# Designing a minibinder against KhpA

How does a small protein cover a patch of hydrocarbon while also satisfying the polar groups around it? That was the problem posed by the RNA-binding protein KhpA from the Microgenomates group, whose largely helical site mixed leucines, isoleucines and a tyrosine with lysines and asparagines.

The target, possibly one domain of the full protein: MLNLTKYLVSNLVDHPESVLVTENIDESNTHLISITVDPVDMGKVIGKGGKIINAIRELVKVKAIKQGLRVRVMLTDQNQTDSSFPSAPPATLPENE

The starting binder, 88 residues long: SDDDYELLVFVIEDGDETYPGFAIVRGDSARLVIFDENDNVVAEATVPTSDEEEIAREMLRLYEKYRKRDYPDYEFVNKNGALYIYVN

Folding the sequences together gives this model.
């Protein structure tokens, strides 16, 4: 999953040297695939209406299903980390209250 | 500029083997890439078209070149934002 994801994202962005893809397993045994890119490349990876990031998620999900794994894909930028924790989990209230 | 593109996702199912792929469409051309089950790039090509139907056929042709054989009994199925190519 990681090499394919990194290869794909690196072909989409202006700063491929800044692409980092990591995997962590949460307590629910869900594999969290975290994609980090340069802030100027965020729009390229998201795409209009989220079309690009959704395509990336589908490709990652195909690999995960074949391996019997549950997966989530998250996208963050590099500048987000200079003053706080890694990107917050999606969906809920801010983590630093 | 290079900011306008489309990403097409492909999944080639060849019996028990799965070959994920993608096409990056910019202007009037597309870059096609196929991976094996170990995330290695096993085939790539650039084709002078932006038409999704033509790109799908070029993806199958790229896979046939990689496998060094023809797959006349194939099926294209769109689901969940990807094009599945079933070969037999």
């Amino acid at each position: 999953m990681l090499n394919l994801t990194k290869y794909l994202v690196s072909n989409l962005v202006d700063h491929p040297e800044s692409v980092l893809v990591t995997e962590n397993i949460d307590e629910s045994n869900t594999h969290l695939i975290s994609i980090t890119v340069d802030p100027v490349d965020m729009g390229k990876v998201i795409g209009k209406g989220g079309k690009i990031i959704n395509a990336i998620r589908e490709l990652v999900k195909v690999k995960a299903i074949k391996q019997g794994l549950r997966v989530r894909v998250m996208l963050t930028d590099q500048n987000q980390t200079d003053s706080s924790f890694p990107s917050a989990p999606p969906a809920t209230l801010p983590e630093n209250e | 500029s290079d900011d306008d593109y489309e990403l097409l996702v492909f999944v080639i199912e060849d019996g028990d083997e799965t070959y994920p792929g993608f096409a990056i469409v910019r202007g009037d051309s597309a870059r096609l890439v196929i991976f094996d089950e170990n995330d290695n790039v096993v085939a790539e090509a650039t084709v002078p078209t932006s038409d999704e139907e033509e790109i799908a056929r070029e993806m199958l042709r790229l896979y046939e070149k990689y496998r060094k054989r023809d797959y006349p009994d194939y099926e294209f199925v769109n689901k969940n934002g990807a094009l599945y190519i079933y070969v037999n």

The binder faced these helices with its strands and loops. In each round a script mutated the working design, meaning the best binder so far. All structures and binding changes came from computer prediction, and none was measured at the bench.

## 1. Phe35→Tyr

We began on the binder's third strand, where Phe35 rested against target Leu4 and Tyr7. With tyrosine there, predicted binding was essentially unchanged, and the mutation was not kept. The ring held both contacts and added a hydrogen bond to the backbone of target Leu4, apparently of little net value.

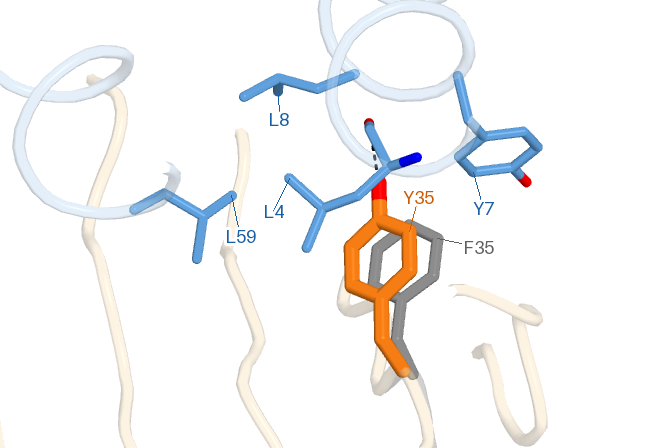
Phe35→Tyr, with the old side chain in gray, the new one in orange, and target Leu4, Tyr7, Leu8 and Leu59 in blue. Dashes in these pictures mark polar contacts in a single prediction; only those that persist from model to model count as bonds in the text.

## 2. Asp39→Ser

Asp39, in a binder loop, hydrogen-bonded to the backbone of target Met1 and Leu4, touched Asn3 and formed a salt bridge with Lys63. Serine reduced predicted binding, so aspartate stayed. Only packing against target Leu4 survived, probably because a short, neutral side chain could not link the backbone to the lysine.

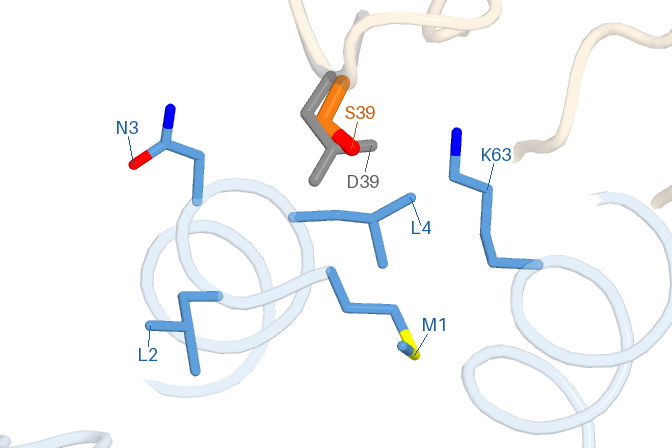
Asp39→Ser beside target Met1 through Leu4 and Lys63.

## 3. Phe35→Ile

Isoleucine next replaced the binder ring lying against target Leu4 and Tyr7. Predicted affinity decreased, and the mutation was dropped. Ile35 reached only Leu4, and binder Glu44 lost its hydrogen bond to target Tyr7. A side chain branched so near the backbone may have fitted awkwardly and disturbed its neighbors.

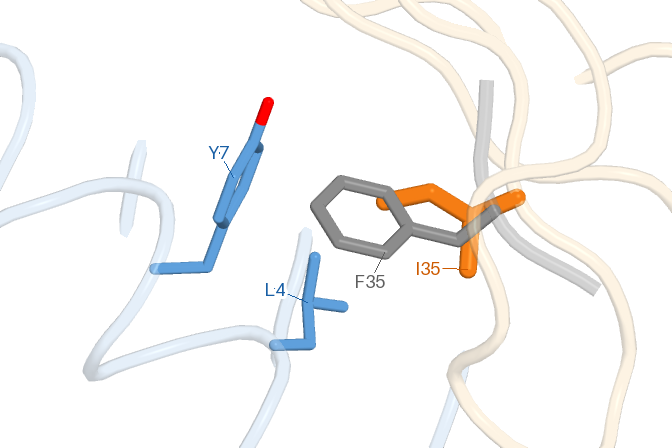
Phe35→Ile with target Leu4 and Tyr7.

## 4. Leu7→Arg + Phe22→Leu

On the binder's first strand, Leu7 touched target Leu8, Ile52 and Ala55; on its second, Phe22 touched target Tyr7 and Leu8. Predicted binding was greatly reduced, and the pair was discarded.

The binder shifted, leaving Arg7 against target Leu12 and Ile52, and Leu22 without a stable partner. A charge among hydrocarbons and a missing ring were both plausible causes.

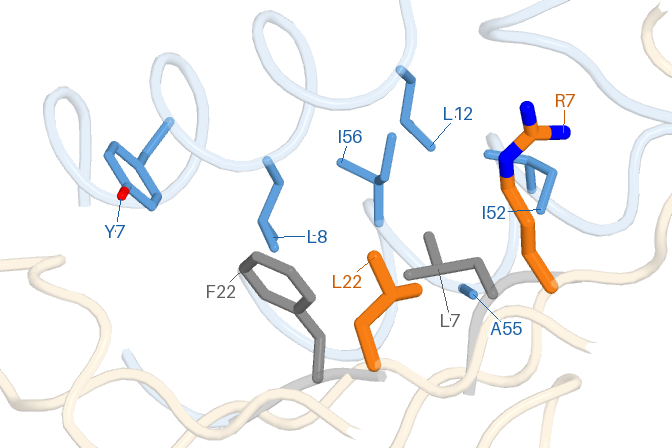
Leu7→Arg + Phe22→Leu among target Tyr7, Leu8, Leu12, Ile52 and Ala55.

## 5. Asp39→Leu

Leucine took the place of the binder aspartate that joined the target's N-terminal backbone to its Lys63. The result was a large decrease in predicted affinity, and aspartate remained. Leu39 touched target Met1, Leu4 and Lys63 but made no hydrogen bonds or salt bridge, suggesting that similar shape could not substitute for the carboxylate.

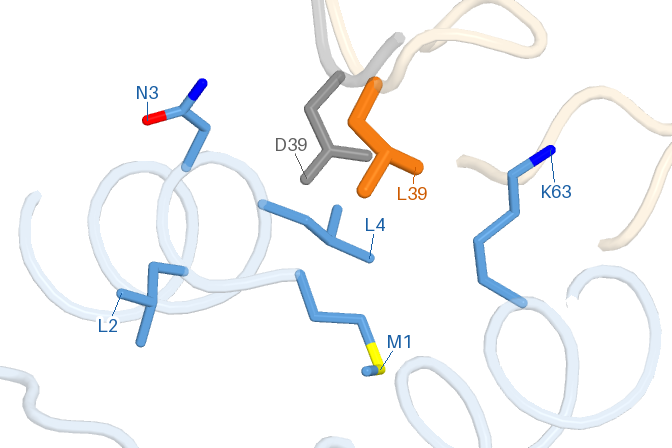
Asp39→Leu near target Met1, Leu4 and Lys63.

## 6. Asp39→Ile + Asn80→Arg

The same bridging aspartate changed along with Asn80, a binder loop residue that grazed target Glu58. Predicted affinity decreased sharply, and neither mutation was kept. Ile39 lay against target Asn3, Leu4 and Lys63 without polar bonds, while Arg80 still only brushed Glu58. The lost carboxylate was again the likelier cause.

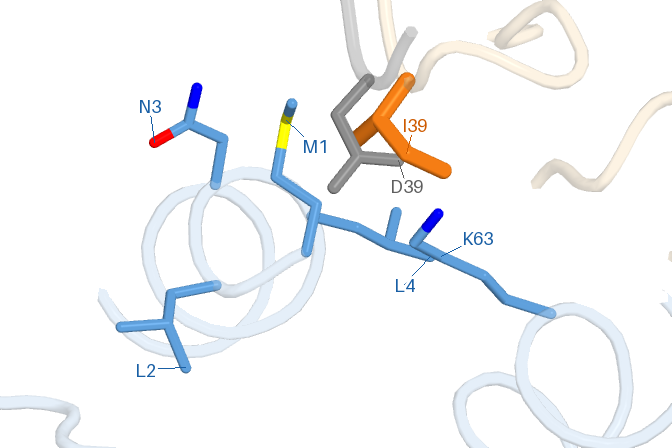
Asp39→Ile with target Met1 through Leu4 and Lys63.

## 7. Tyr5→Met

Binder Tyr5, in a loop, contacted target Leu12 and Ile52 and hydrogen-bonded to the backbone of Lys44. Methionine improved predicted binding and entered the working design.

Met5 settled against target Leu12 and Lys44. Binder Arg26 gained a hydrogen bond to the backbone of target Asn11, while binder Asp3 lost its salt bridge to Lys44. The flexible side chain may have let this edge seat more comfortably.

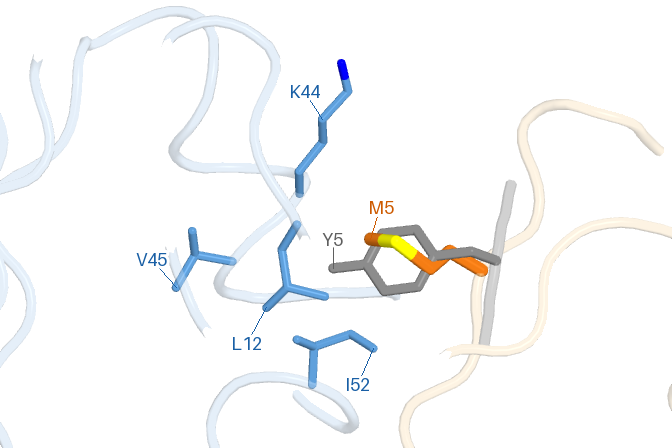
Tyr5→Met beside target Leu12, Lys44, Val45 and Ile52.

## 8. Val11→Leu + Phe35→Asp

Val11, on the binder's first strand, touched target Val62, and Phe35 still lay against target Leu4 and Tyr7. Together the mutations strongly reduced predicted binding and were set aside.

Leu11 kept its contact. Asp35 left Tyr7 and formed a salt bridge with target Lys63, which lost its hydrogen bond to the backbone of binder Glu37. Placing a charge against Leu4 probably cost more than the bridge returned, although it was not tested alone.

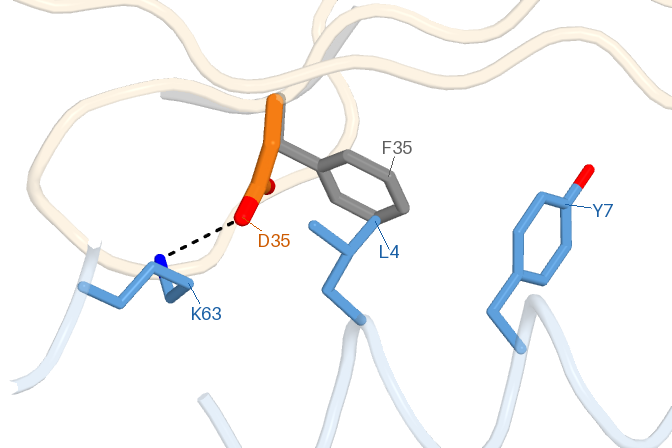
Phe35→Asp with target Leu4, Tyr7 and Lys63.

## 9. Pro20→Tyr + Arg31→Lys

Pro20, on the binder's second strand, contacted target Leu4 and Lys63; Arg31, on its third, hydrogen-bonded to target Tyr7 and Asn11. Predicted affinity increased, and both mutations were carried forward.

Tyr20 kept proline's partners and reached target Leu59, while Lys31 engaged only Asn11. Binder Asp39 added hydrogen bonds to the backbone of target Leu2 and Asn3. Fuller hydrophobic coverage was a plausible explanation, but the credit belonged to the pair.

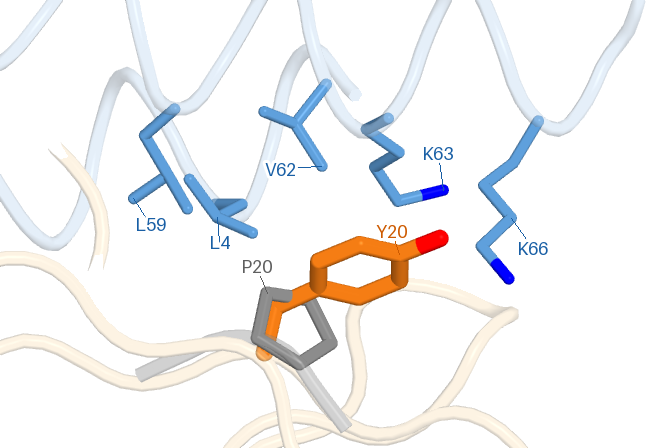
Pro20→Tyr among target Leu4, Leu59, Val62, Lys63 and Lys66.

## 10. Val9→Pro

Val9, on the binder's first strand, sat against target Ala55 and Leu59. Proline left predicted binding about the same, so valine stayed. Although proline often disrupts strands, here it preserved both contacts, perhaps because a compact nonpolar side chain was enough.

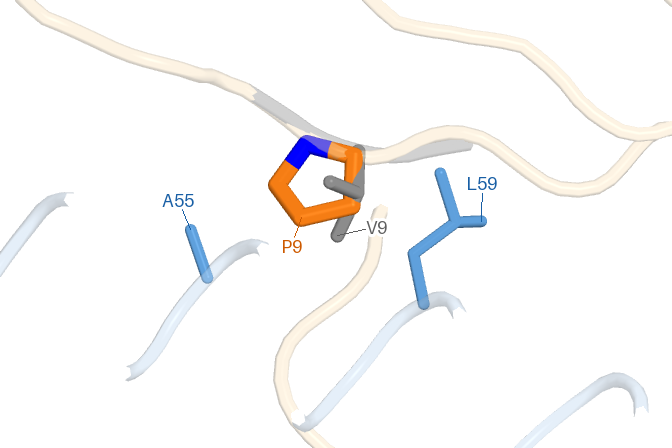
Val9→Pro facing target Ala55 and Leu59.

## 11. Lys31→Asn + Phe35→Tyr

Binder Lys31 hydrogen-bonded to target Asn11, and Phe35 contacted target Leu4 and Tyr7. A steep decrease in predicted affinity ruled this pair out.

Asn31 had no lasting contact, and Tyr35 touched only Leu4. Since tyrosine alone had been neutral in round 1, albeit in an earlier design, suspicion fell on asparagine being too short to reach Asn11.

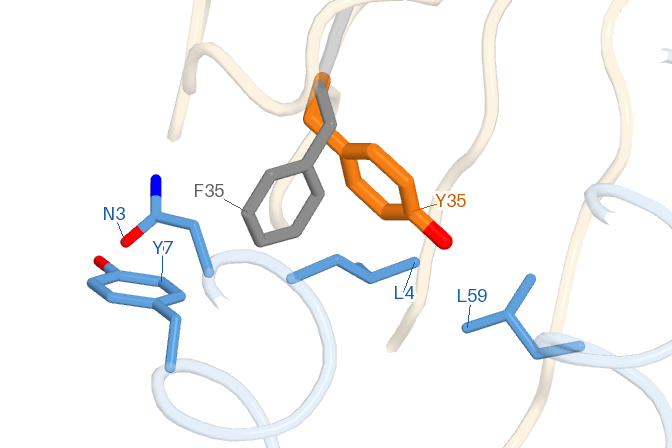
Phe35→Tyr with target Asn3, Leu4, Tyr7 and Leu59.

## 12. Thr18→Tyr

In the working design, second-strand Thr18 only skimmed target Lys66. Predicted affinity held about level with tyrosine, which was not adopted. The ring leaned on Lys66, but binder Glu13 lost its salt bridge to that lysine, so one interaction may have offset the other.

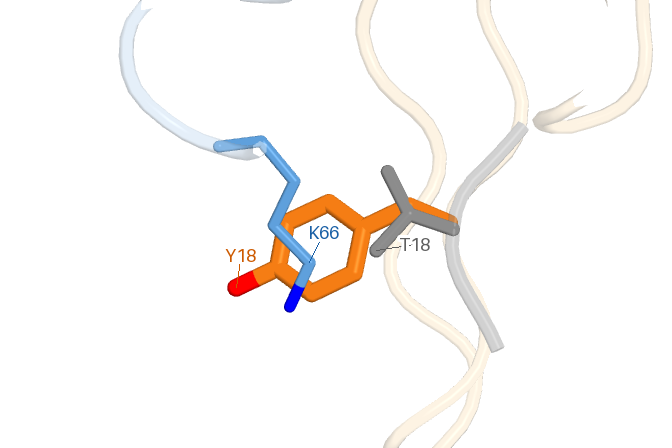
Thr18→Tyr beside target Lys66.

## 13. Gly21→Ala + Asp39→Glu

Gly21, on the binder's second strand, scarcely met target Leu59, while Asp39 bonded to the target's first four residues and Lys63. Predicted binding was effectively unchanged, and the working design stood.

Ala21 remained marginal. Glu39 kept the salt bridge and hydrogen bonds to the backbone of target Met1, Asn3 and Leu4, suggesting that a longer acid could do the same job.

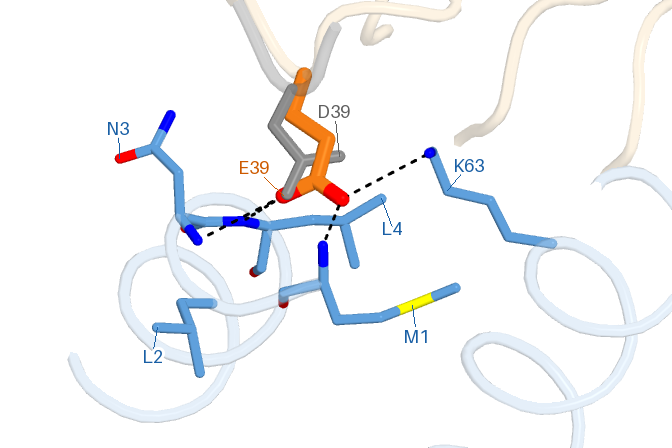
Asp39→Glu near target Met1 through Leu4 and Lys63.

## 14. Ser29→Thr + Phe35→Leu

Both mutations fell on the binder's third strand, where Ser29 had no regular partner and Phe35 met target Leu4 and Tyr7. There was no appreciable change in predicted affinity, and neither was retained.

Thr29 stayed out of contact, and Leu35 touched only Leu4. Leucine thus gave up Tyr7, as isoleucine had, without the same penalty. Its shape may have fitted better, or a new salt bridge from binder Asp2 to target Lys44 may have compensated.

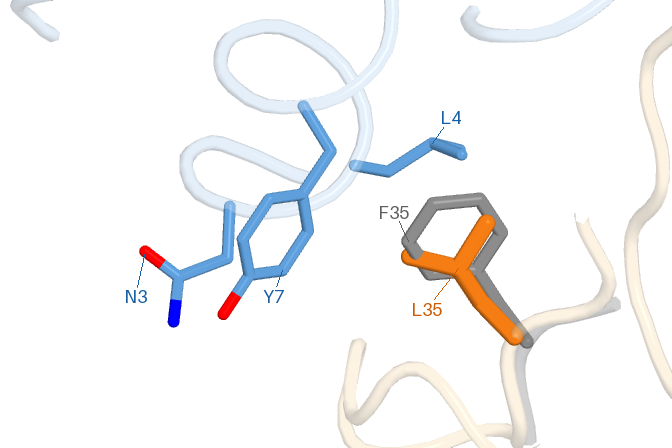
Phe35→Leu with target Asn3, Leu4 and Tyr7.

## 15. Glu13→Gln + Phe22→Leu

Glu13, on the binder's first strand, formed a salt bridge with target Lys66, and Phe22 spanned target Tyr7 and Leu8. Predicted binding was severely reduced, so both original residues stayed.

Gln13 lost hold of the target, and Leu22 reached only Leu8. Both pairs containing Phe22→Leu had now fared badly, hinting that the ring mattered, though the lost salt bridge could also have contributed.

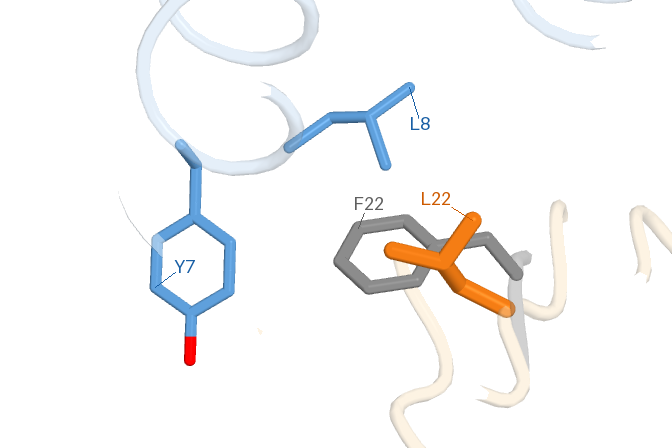
Phe22→Leu facing target Tyr7 and Leu8.

## 16. Asp39→Glu + Ala82→Val

Binder Asp39 still linked the target's N-terminal backbone and Lys63, while Ala82, on the sixth strand, made no consistent contact. This combination improved predicted binding and became the working design.

Glu39 bonded as in round 13, Val82 met target Glu58, and binder Leu7 reached target Ile56. Glutamate had brought no gain alongside Gly21→Ala, which pointed toward valine's added packing, but valine was never tested alone.

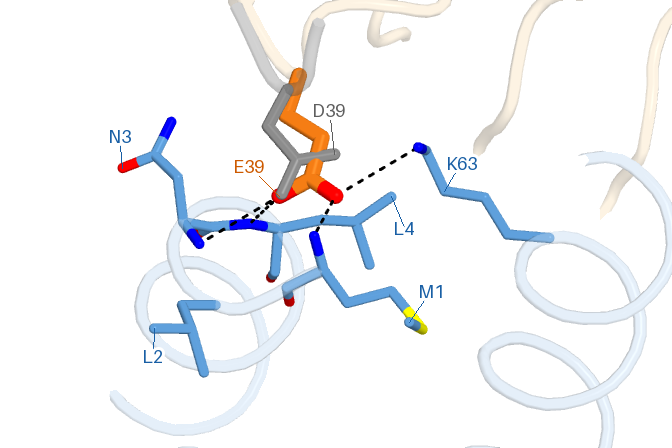
Asp39→Glu beside target Met1, Asn3, Leu4 and Lys63.

## What the predictions favored

The best design came from round 16 and carried Tyr5→Met + Pro20→Tyr + Arg31→Lys + Asp39→Glu + Ala82→Val. Its predicted binding was greatly improved over the start, and its interface was modelled with confidence.

The final sequence: SDDDMELLVFVIEDGDETYYGFAIVRGDSAKLVIFDENENVVAEATVPTSDEEEIAREMLRLYEKYRKRDYPDYEFVNKNGVLYIYVN

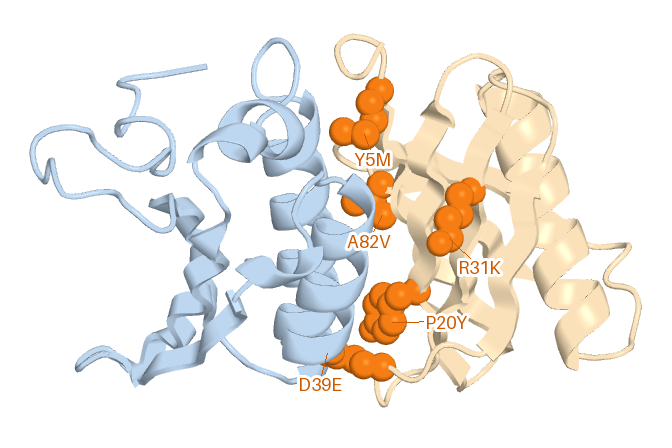
The final complex, with the target in pale blue, the binder in pale orange and side chains that differ from the start as orange spheres.

So what did this target want? Most clearly, the predictions favored a carboxylate at binder position 39, either aspartate or glutamate, joining the target's N-terminal backbone to its Lys63.

Across the center, they favored nonpolar side chains: leucine at binder position 7, something compact at 9, and probably aromatic rings at 20 and 22. Position 35 accepted phenylalanine, tyrosine or leucine in at least one setting each.

Around the rim, they favored methionine over tyrosine at binder position 5. Paired mutations gave more tentative support to a long hydrogen-bond donor at 31 for target Asn11, an acid at 13 for target Lys66, and valine at 82 against target Glu58.

They argued against a neutral side chain at 39, isoleucine at 35 and, with less certainty, charges at 7 or 35 and smaller side chains at 22 or 31. An added hydrogen bond or salt bridge was not by itself enough to improve predicted binding.